# A minibinder against the toxin RelE

The surface covered by this binder had three parts: an exposed strand near the target's N-terminus, the helices just after it, and a largely hydrophobic stretch of helix near the C-terminus. It belonged to RelE, an addiction module toxin from Alphaproteobacteria.

Here is the target: MAHQTVVETPEFLRRAADIGLTDKDREDLVSHLALNPEAGVSLGGGLRKVRMARQGGGKSGGYRVLHFFRAPDMPLFLLTVFAKNEKANLSRKEQADLIKLCDLIAQTYGGGK

And here is the starting binder, 78 residues long: SKQEELYKLAEAFVKTDSAVEKFYLDMQFLEVAKELTKEEMLEVAEEVGKNNSPKAYKRVQFYVNNSEGMRIYNPESQ

This is the structural model for those sequences.
Amino acid sequence: MAHQTVVETPEFLRRAADIGLTDKDREDLVSHLALNPEAGVSLGGGLRKVRMARQGGGKSGGYRVLHFFRAPDMPLFLLTVFAKNEKANLSRKEQADLIKLCDLIAQTYGGGK
Amino acid sequence: SKQEELYKLAEAFVKTDSAVEKFYLDMQFLEVAKELTKEEMLEVAEEVGKNNSPKAYKRVQFYVNNSEGMRIYNPESQ
Repeated sequence: MAHQTVVETPEFLRRAADIGLTDKDREDLVSHLALNPEAGVSLGGGLRKVRMARQGGGKSGGYRVLHFFRAPDMPLFLLTVFAKNEKANLSRKEQADLIKLCDLIAQTYGGGK
Repeated sequence: SKQEELYKLAEAFVKTDSAVEKFYLDMQFLEVAKELTKEEMLEVAEEVGKNNSPKAYKRVQFYVNNSEGMRIYNPESQ
């Protein structure tokens, strides 16, 4: 009965602030992924994308989180986030860059800190 | 000095579009920032903003306002 450790990276925190995610939005996201680390769709290399609703969802409401999850014995890392109205999808370059980041994280945290 | 190290990290951060490089720089940033006060970091933010770009200023200022820089959620210790 392990709950997944979730790490909010500096880039995720910066992006979350830029798009106006509240502390509650982030708490809900973290709780959701701690219980459901395989949520969303796999983009390869441990990279996953999950769609979330946000509070006050006035004009368009949603956001998409890119996270790393490979195994329960490693932390899940929140890598970045963008609002639904900011862009519709990752570019192939953005996805490839994030997969490279996933490889770095696995190398860095897979054997400890 | 640690302020000079922070300055250089902010410069490097704004020069790259690579997610891997940004993550690496953020990890180094966190280690350097542990040895600086909020005021010292704000001094760096102003200096780097004057000499380089508003993005560099904003990056350093973000860490001043988010002192952990990275947050760990562990609902249980398991």

Every structure was computed, and every change in binding reflects a prediction model's judgment of the interface, not a measurement. All mutations were in the binder, and each mutant was built on the best design so far and compared with it.

## The helical face

Adding tryptophan in place of Val20 was predicted to make binding weaker. On the binder's second helix, the valine had rested against the target's Lys100 and Leu101. The mutant could not be placed reliably on the target, so its contacts offered no explanation, and valine stayed.

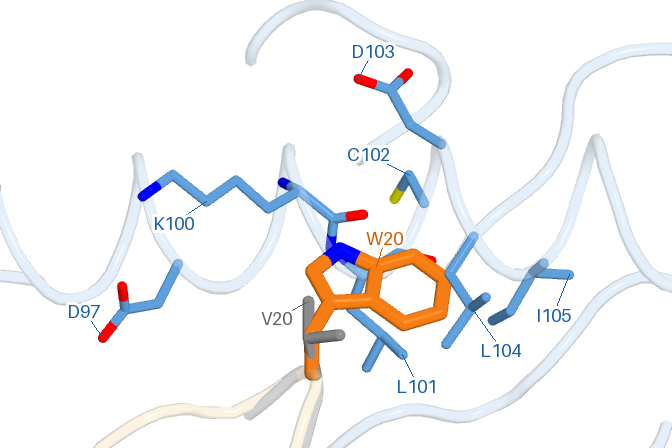
Tryptophan (orange) in place of Val20 (gray), laid onto the earlier design's pose, with target residues including Lys100 and Leu101 in blue. Only one of the repeated predictions is pictured each time, with dashes for its possible hydrogen bonds; the text follows the consensus of the predictions, so the two can differ.

On the same helix, leucine in place of Asp26 weakened predicted binding. The aspartate had lain against the target's Pro10. Leucine removed a negative charge, but with no trustworthy model of the complex, the cause remained open. The mutation was dropped.

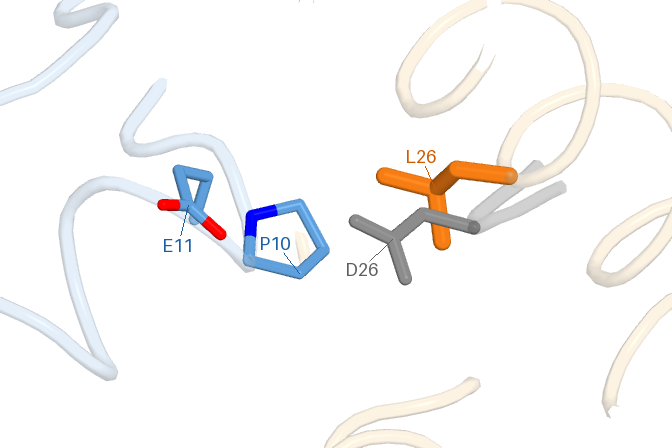
Leucine in place of Asp26, beside the target's Pro10 and Glu11.

With isoleucine in place of Arg59, modelled binding appeared greatly enhanced. The arginine, on the fourth helix, had held its positive charge near the target's Arg14, whereas isoleucine packed against that residue. The binder's Phe13 also settled against Arg14, and its Asp26 and Lys22 formed salt bridges with the target's Arg14 and Glu11, respectively. Removing the repulsion probably let the whole patch close up. This became the best design so far.

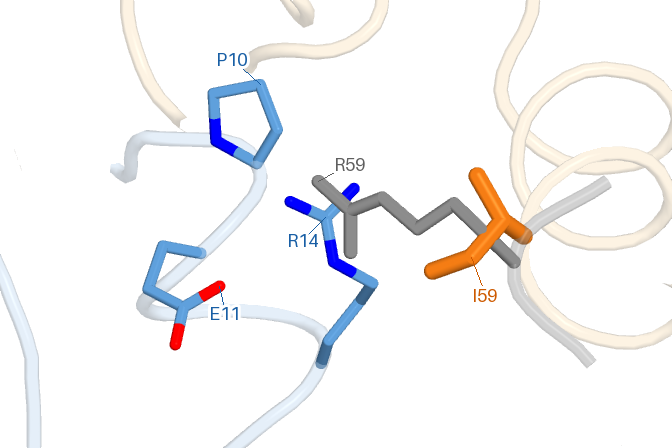
Isoleucine in place of Arg59, with the target's Pro10, Glu11 and Arg14.

After isoleucine went in place of Phe23, aspartate in place of Tyr63 and tyrosine in place of Met70, predicted binding deteriorated sharply. Phe23 had covered the target's Leu101, Leu104 and Ile105, Tyr63 had grazed its Pro10 and Arg14, and Met70 had sat on its Val7 and Pro10. Hydrophobic packing may have suffered, but no dependable pose emerged, and no single mutation could be blamed. None was kept.

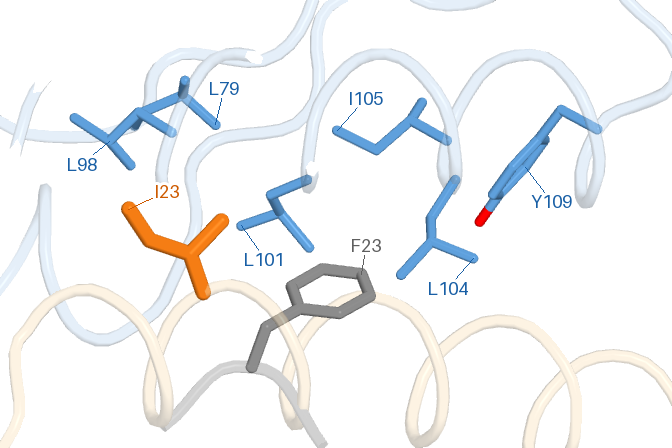
Isoleucine in place of Phe23, near the target's Leu101, Leu104 and Ile105.

## The paired strands and the target's C-terminal helix

Binding was computed for tryptophan in place of Tyr73, which neither helped nor hurt. On the binder's strand, the tyrosine had made a backbone hydrogen bond with the target's Val6 and leaned on its Val30 and Ala34. Tryptophan kept that bond and the Val30 contact, trading Ala34 for packing on the target's Val6 and Glu8 and a hydrogen bond to Glu8. Tyrosine was retained.

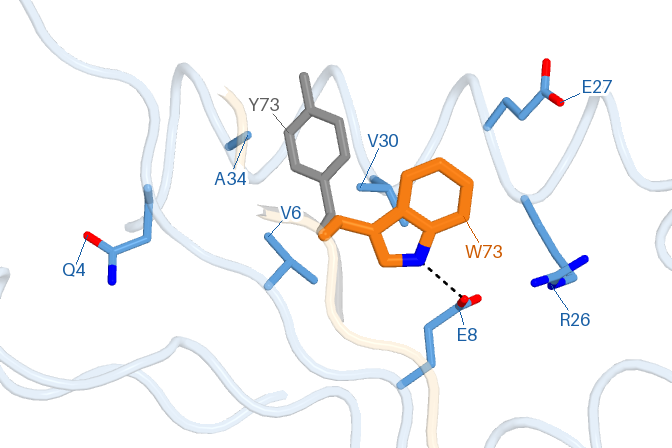
Tryptophan in place of Tyr73, with the target's Val6, Glu8, Val30 and Ala34.

When arginine was introduced in place of Tyr73, the modelled complex was about as tight as before. The backbone bond survived, and arginine formed a salt bridge with the target's Glu8, but it also approached the target's Arg26. Attraction and repulsion may have cancelled, and this mutant was set aside.

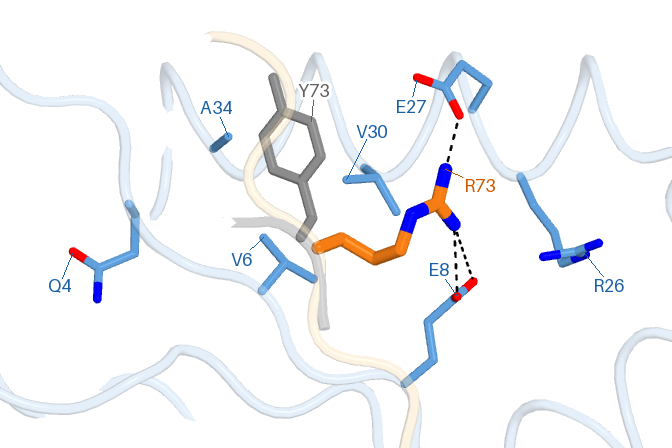
Arginine in place of Tyr73, with the target's Val6, Glu8 and Arg26.

Adding tryptophan in place of Val20, now with Ile59 in the binder, was predicted to make little difference. The ring kept valine's contacts with the target's Lys100 and Leu101 and reached its Asp97. The same mutation had fared worse earlier, so perhaps a better-seated binder could accommodate it. Valine stayed.

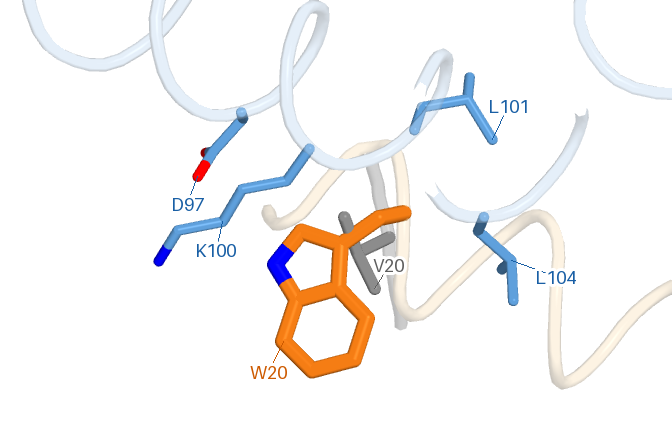
Tryptophan in place of Val20, with the target's Asp97, Lys100 and Leu101.

A triple mutant, with isoleucine in place of Phe13, lysine in place of Tyr24 and isoleucine in place of Tyr73, strengthened predicted binding. Ile13 only brushed the target's Arg14, where phenylalanine had packed. Lys24 lay against the target's Leu104, whereas tyrosine had lacked a steady partner. Ile73 kept the backbone bond and packed against the target's Glu8 and Val30. The credit could not be divided, and all three were carried forward in the new best design so far.

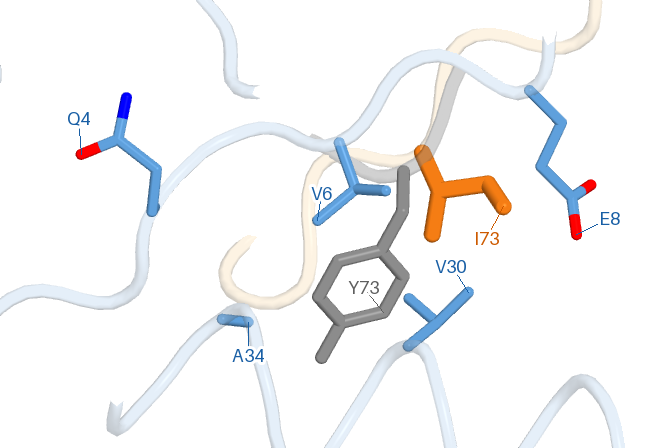
Isoleucine in place of Tyr73, with the target's Val6, Glu8 and Val30.

## Around the target's Pro10 and the neighbouring strand

With valine in place of Phe62, modelled binding appeared greatly diminished. From the fourth helix, the ring had spanned the target's Pro10, Leu13 and Arg14. Valine reached the latter two but lost Pro10, and new polar contacts along the strand did not compensate. The site seemed to need a broad side chain, and phenylalanine stayed.

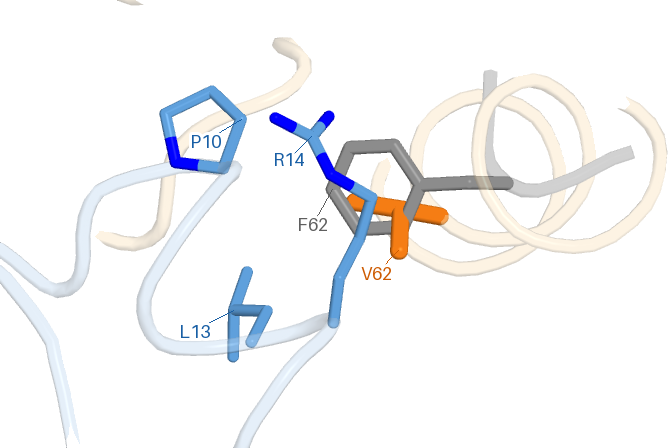
Valine in place of Phe62, with the target's Pro10, Leu13 and Arg14.

After phenylalanine went in place of Asp17, arginine in place of Lys58 and threonine in place of Ile73, predicted binding remained comparable. Position 17 lost its salt bridge with the target's Lys93, and position 58 its faint contact with the target's Asp18. Threonine kept the backbone bond and still met the target's Val30. The salt bridge looked dispensable, at least in this combination, but the mutant was not adopted.

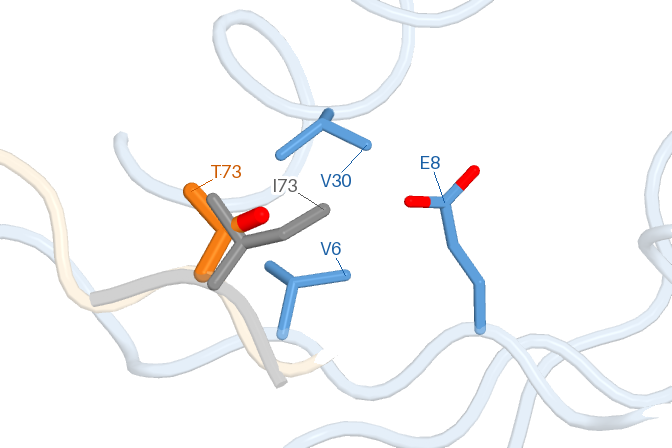
Threonine in place of Ile73, with the target's Val6, Glu8 and Val30.

Binding was computed for asparagine in place of Lys22, methionine in place of Arg71 and tryptophan in place of Ile73, which together hurt it badly. Position 22's salt bridge with the target's Glu11 became a hydrogen bond. Positions 71 and 73 lost their backbone bonds to the target's Glu8 and Val6, and Trp73 now lay on the target's Pro75 and Tyr109. The strand pairing had apparently come undone. Since tryptophan alone had been tolerated earlier, suspicion fell on the other mutations or the combination. All were discarded.

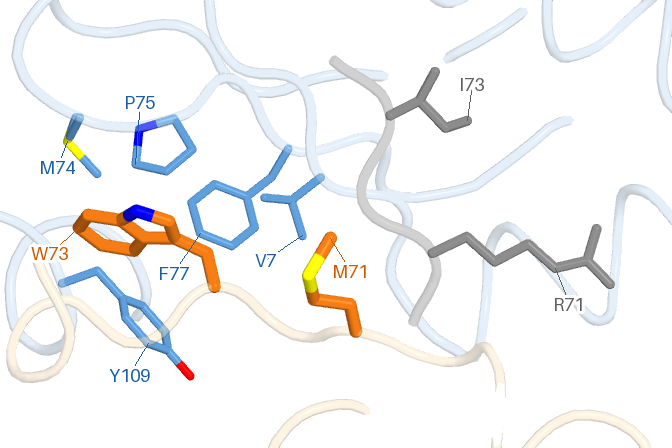
Tryptophan in place of Ile73 and methionine in place of Arg71, with the old binder laid onto the new pose, near the target's Val7, Pro75 and Tyr109.

When methionine was introduced in place of Ile13, histidine in place of Lys24 and isoleucine in place of Phe62, the modelled complex was far weaker. Met13 made no steady contact, and His24 still met the target's Leu104. Ile62 lost the target's Leu13, while the binder's Ile59 came away from the target's Arg14. This echoed the valine result at position 62, although the ring's loss was not isolated here. None was retained.

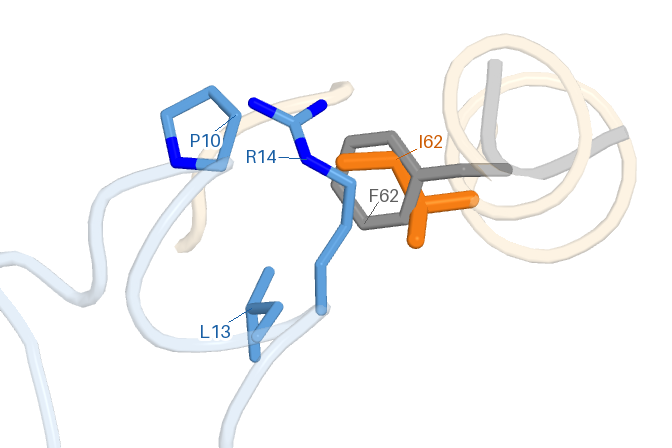
Isoleucine in place of Phe62, with the target's Pro10, Leu13 and Arg14.

Adding isoleucine in place of Gln61, alanine in place of Gly69 and histidine in place of Ile73 was predicted to make binding much weaker. Position 61 had no steady target contact before or after. The loop glycine had skimmed the target's Glu8, Thr9, Pro10 and Leu13, and alanine skimmed only Pro10. Histidine kept the backbone bond. Glycine allows backbone shapes that alanine resists, which might have mattered, but the contacts did not settle the cause. The mutant was dropped.

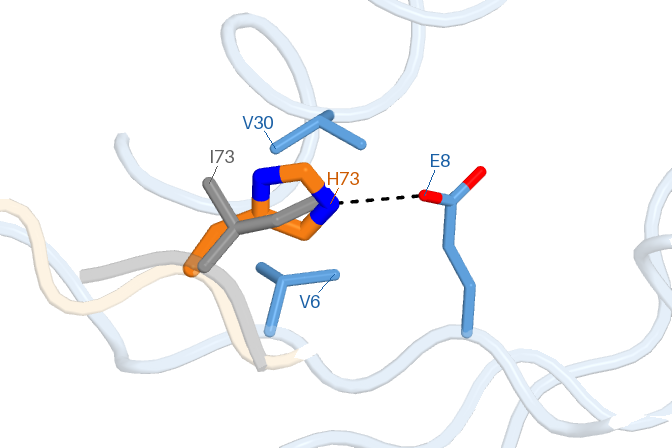
Histidine in place of Ile73 within the triple mutant, with the target's Val6, Glu8 and Val30.

## The flanks of the interface

Back on the second helix, tyrosine in place of Val20 left predicted binding much as it was. Like valine, it lay on the target's Lys100, Leu101 and Leu104. Hydrogen bonds to the target's Asp97 appeared, while the binder's Ala19 lost its packing, in what looked like an even trade. Valine remained.

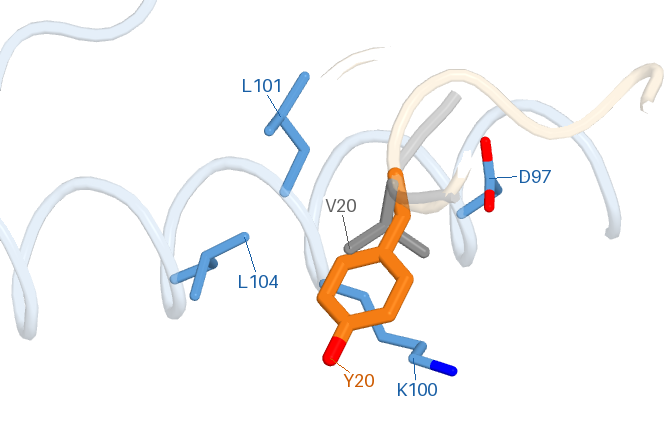
Tyrosine in place of Val20, with the target's Asp97, Lys100, Leu101 and Leu104.

With only histidine in place of Ile73, modelled binding appeared unaffected. Histidine preserved isoleucine's contacts, adding packing on the target's Val6 and a hydrogen bond to its Glu8. The earlier triple mutant's loss therefore probably involved position 61, position 69 or both. Isoleucine stayed.

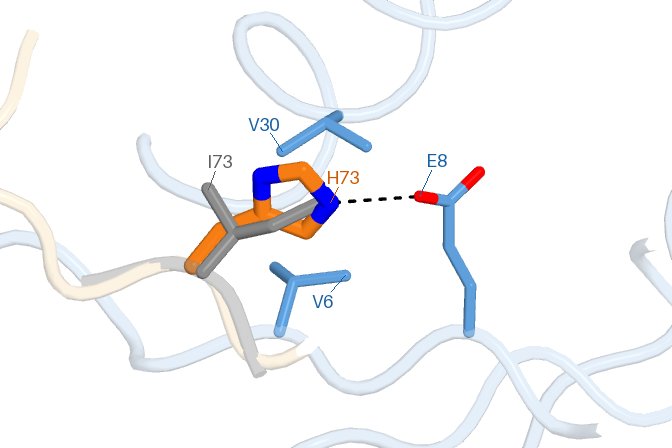
Histidine alone in place of Ile73, with the target's Val6, Glu8 and Val30.

After tyrosine went in place of Ile59, valine in place of Ile72 and glutamine in place of the binder's Pro75, predicted binding deteriorated steeply. Tyr59 still met the target's Arg14, and Val72, like isoleucine, only grazed the target's strand. Gln75 kept the target's His3 but lost its Gln4. The binder's Phe62 also slipped off the target's Pro10, suggesting a shifted fit that could not be traced to one mutation. None was kept.

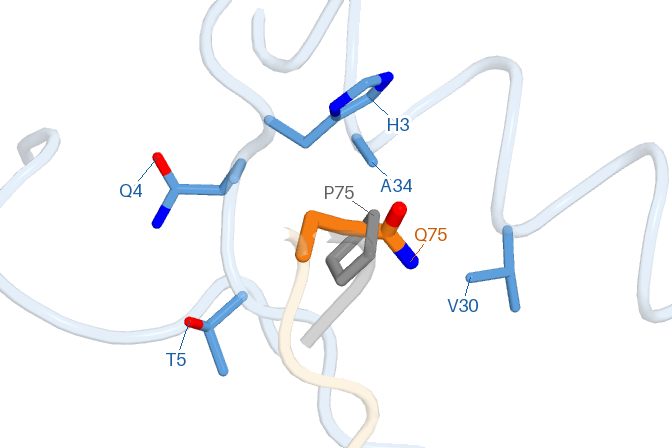
Glutamine in place of the binder's Pro75, with the target's His3, Gln4 and Thr5.

## The whole interface

The best design overall carried isoleucine in place of Phe13, Arg59 and Tyr73, and lysine in place of Tyr24. It was predicted to bind far better than the start, and its interface was modelled with confidence.

Here is its sequence: SKQEELYKLAEAIVKTDSAVEKFKLDMQFLEVAKELTKEEMLEVAEEVGKNNSPKAYKIVQFYVNNSEGMRIINPESQ

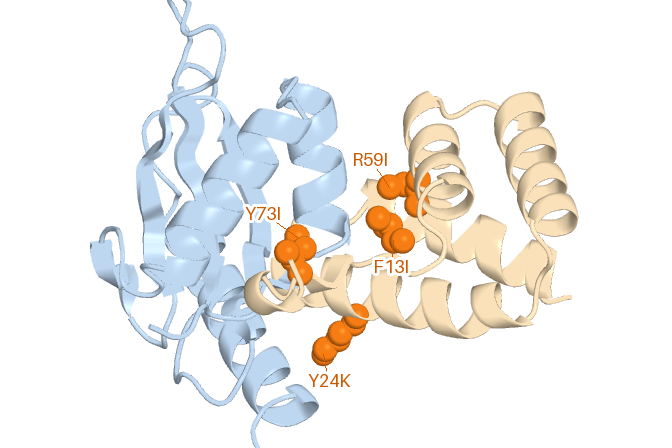
The final complex, with the target pale blue, the binder pale orange and side chains that differ from the start as orange spheres.

So what did this target want? Most clearly, the predictions favored an uncharged, hydrophobic side chain such as isoleucine at binder position 59, against the target's Arg14, and phenylalanine at 62, spanning the target's Pro10, Leu13 and Arg14. Nearby, the binder's Lys22 and Asp26 supplied complementary charges. Its Phe23 and Met70 covered hydrophobic surface, though neither was tested alone.

Along the strand, the favored designs kept backbone pairing through binder positions 71 and 73. The side chain at 73 could vary widely, and position 20 accepted large aromatics once Ile59 was present, but extra hydrogen bonds at either brought no predicted gain. The predictions argued against arginine at 59, a smaller branched side chain at 62, leucine at 26 and, less certainly, combinations that disturbed the Gly69 loop or unpaired the strands.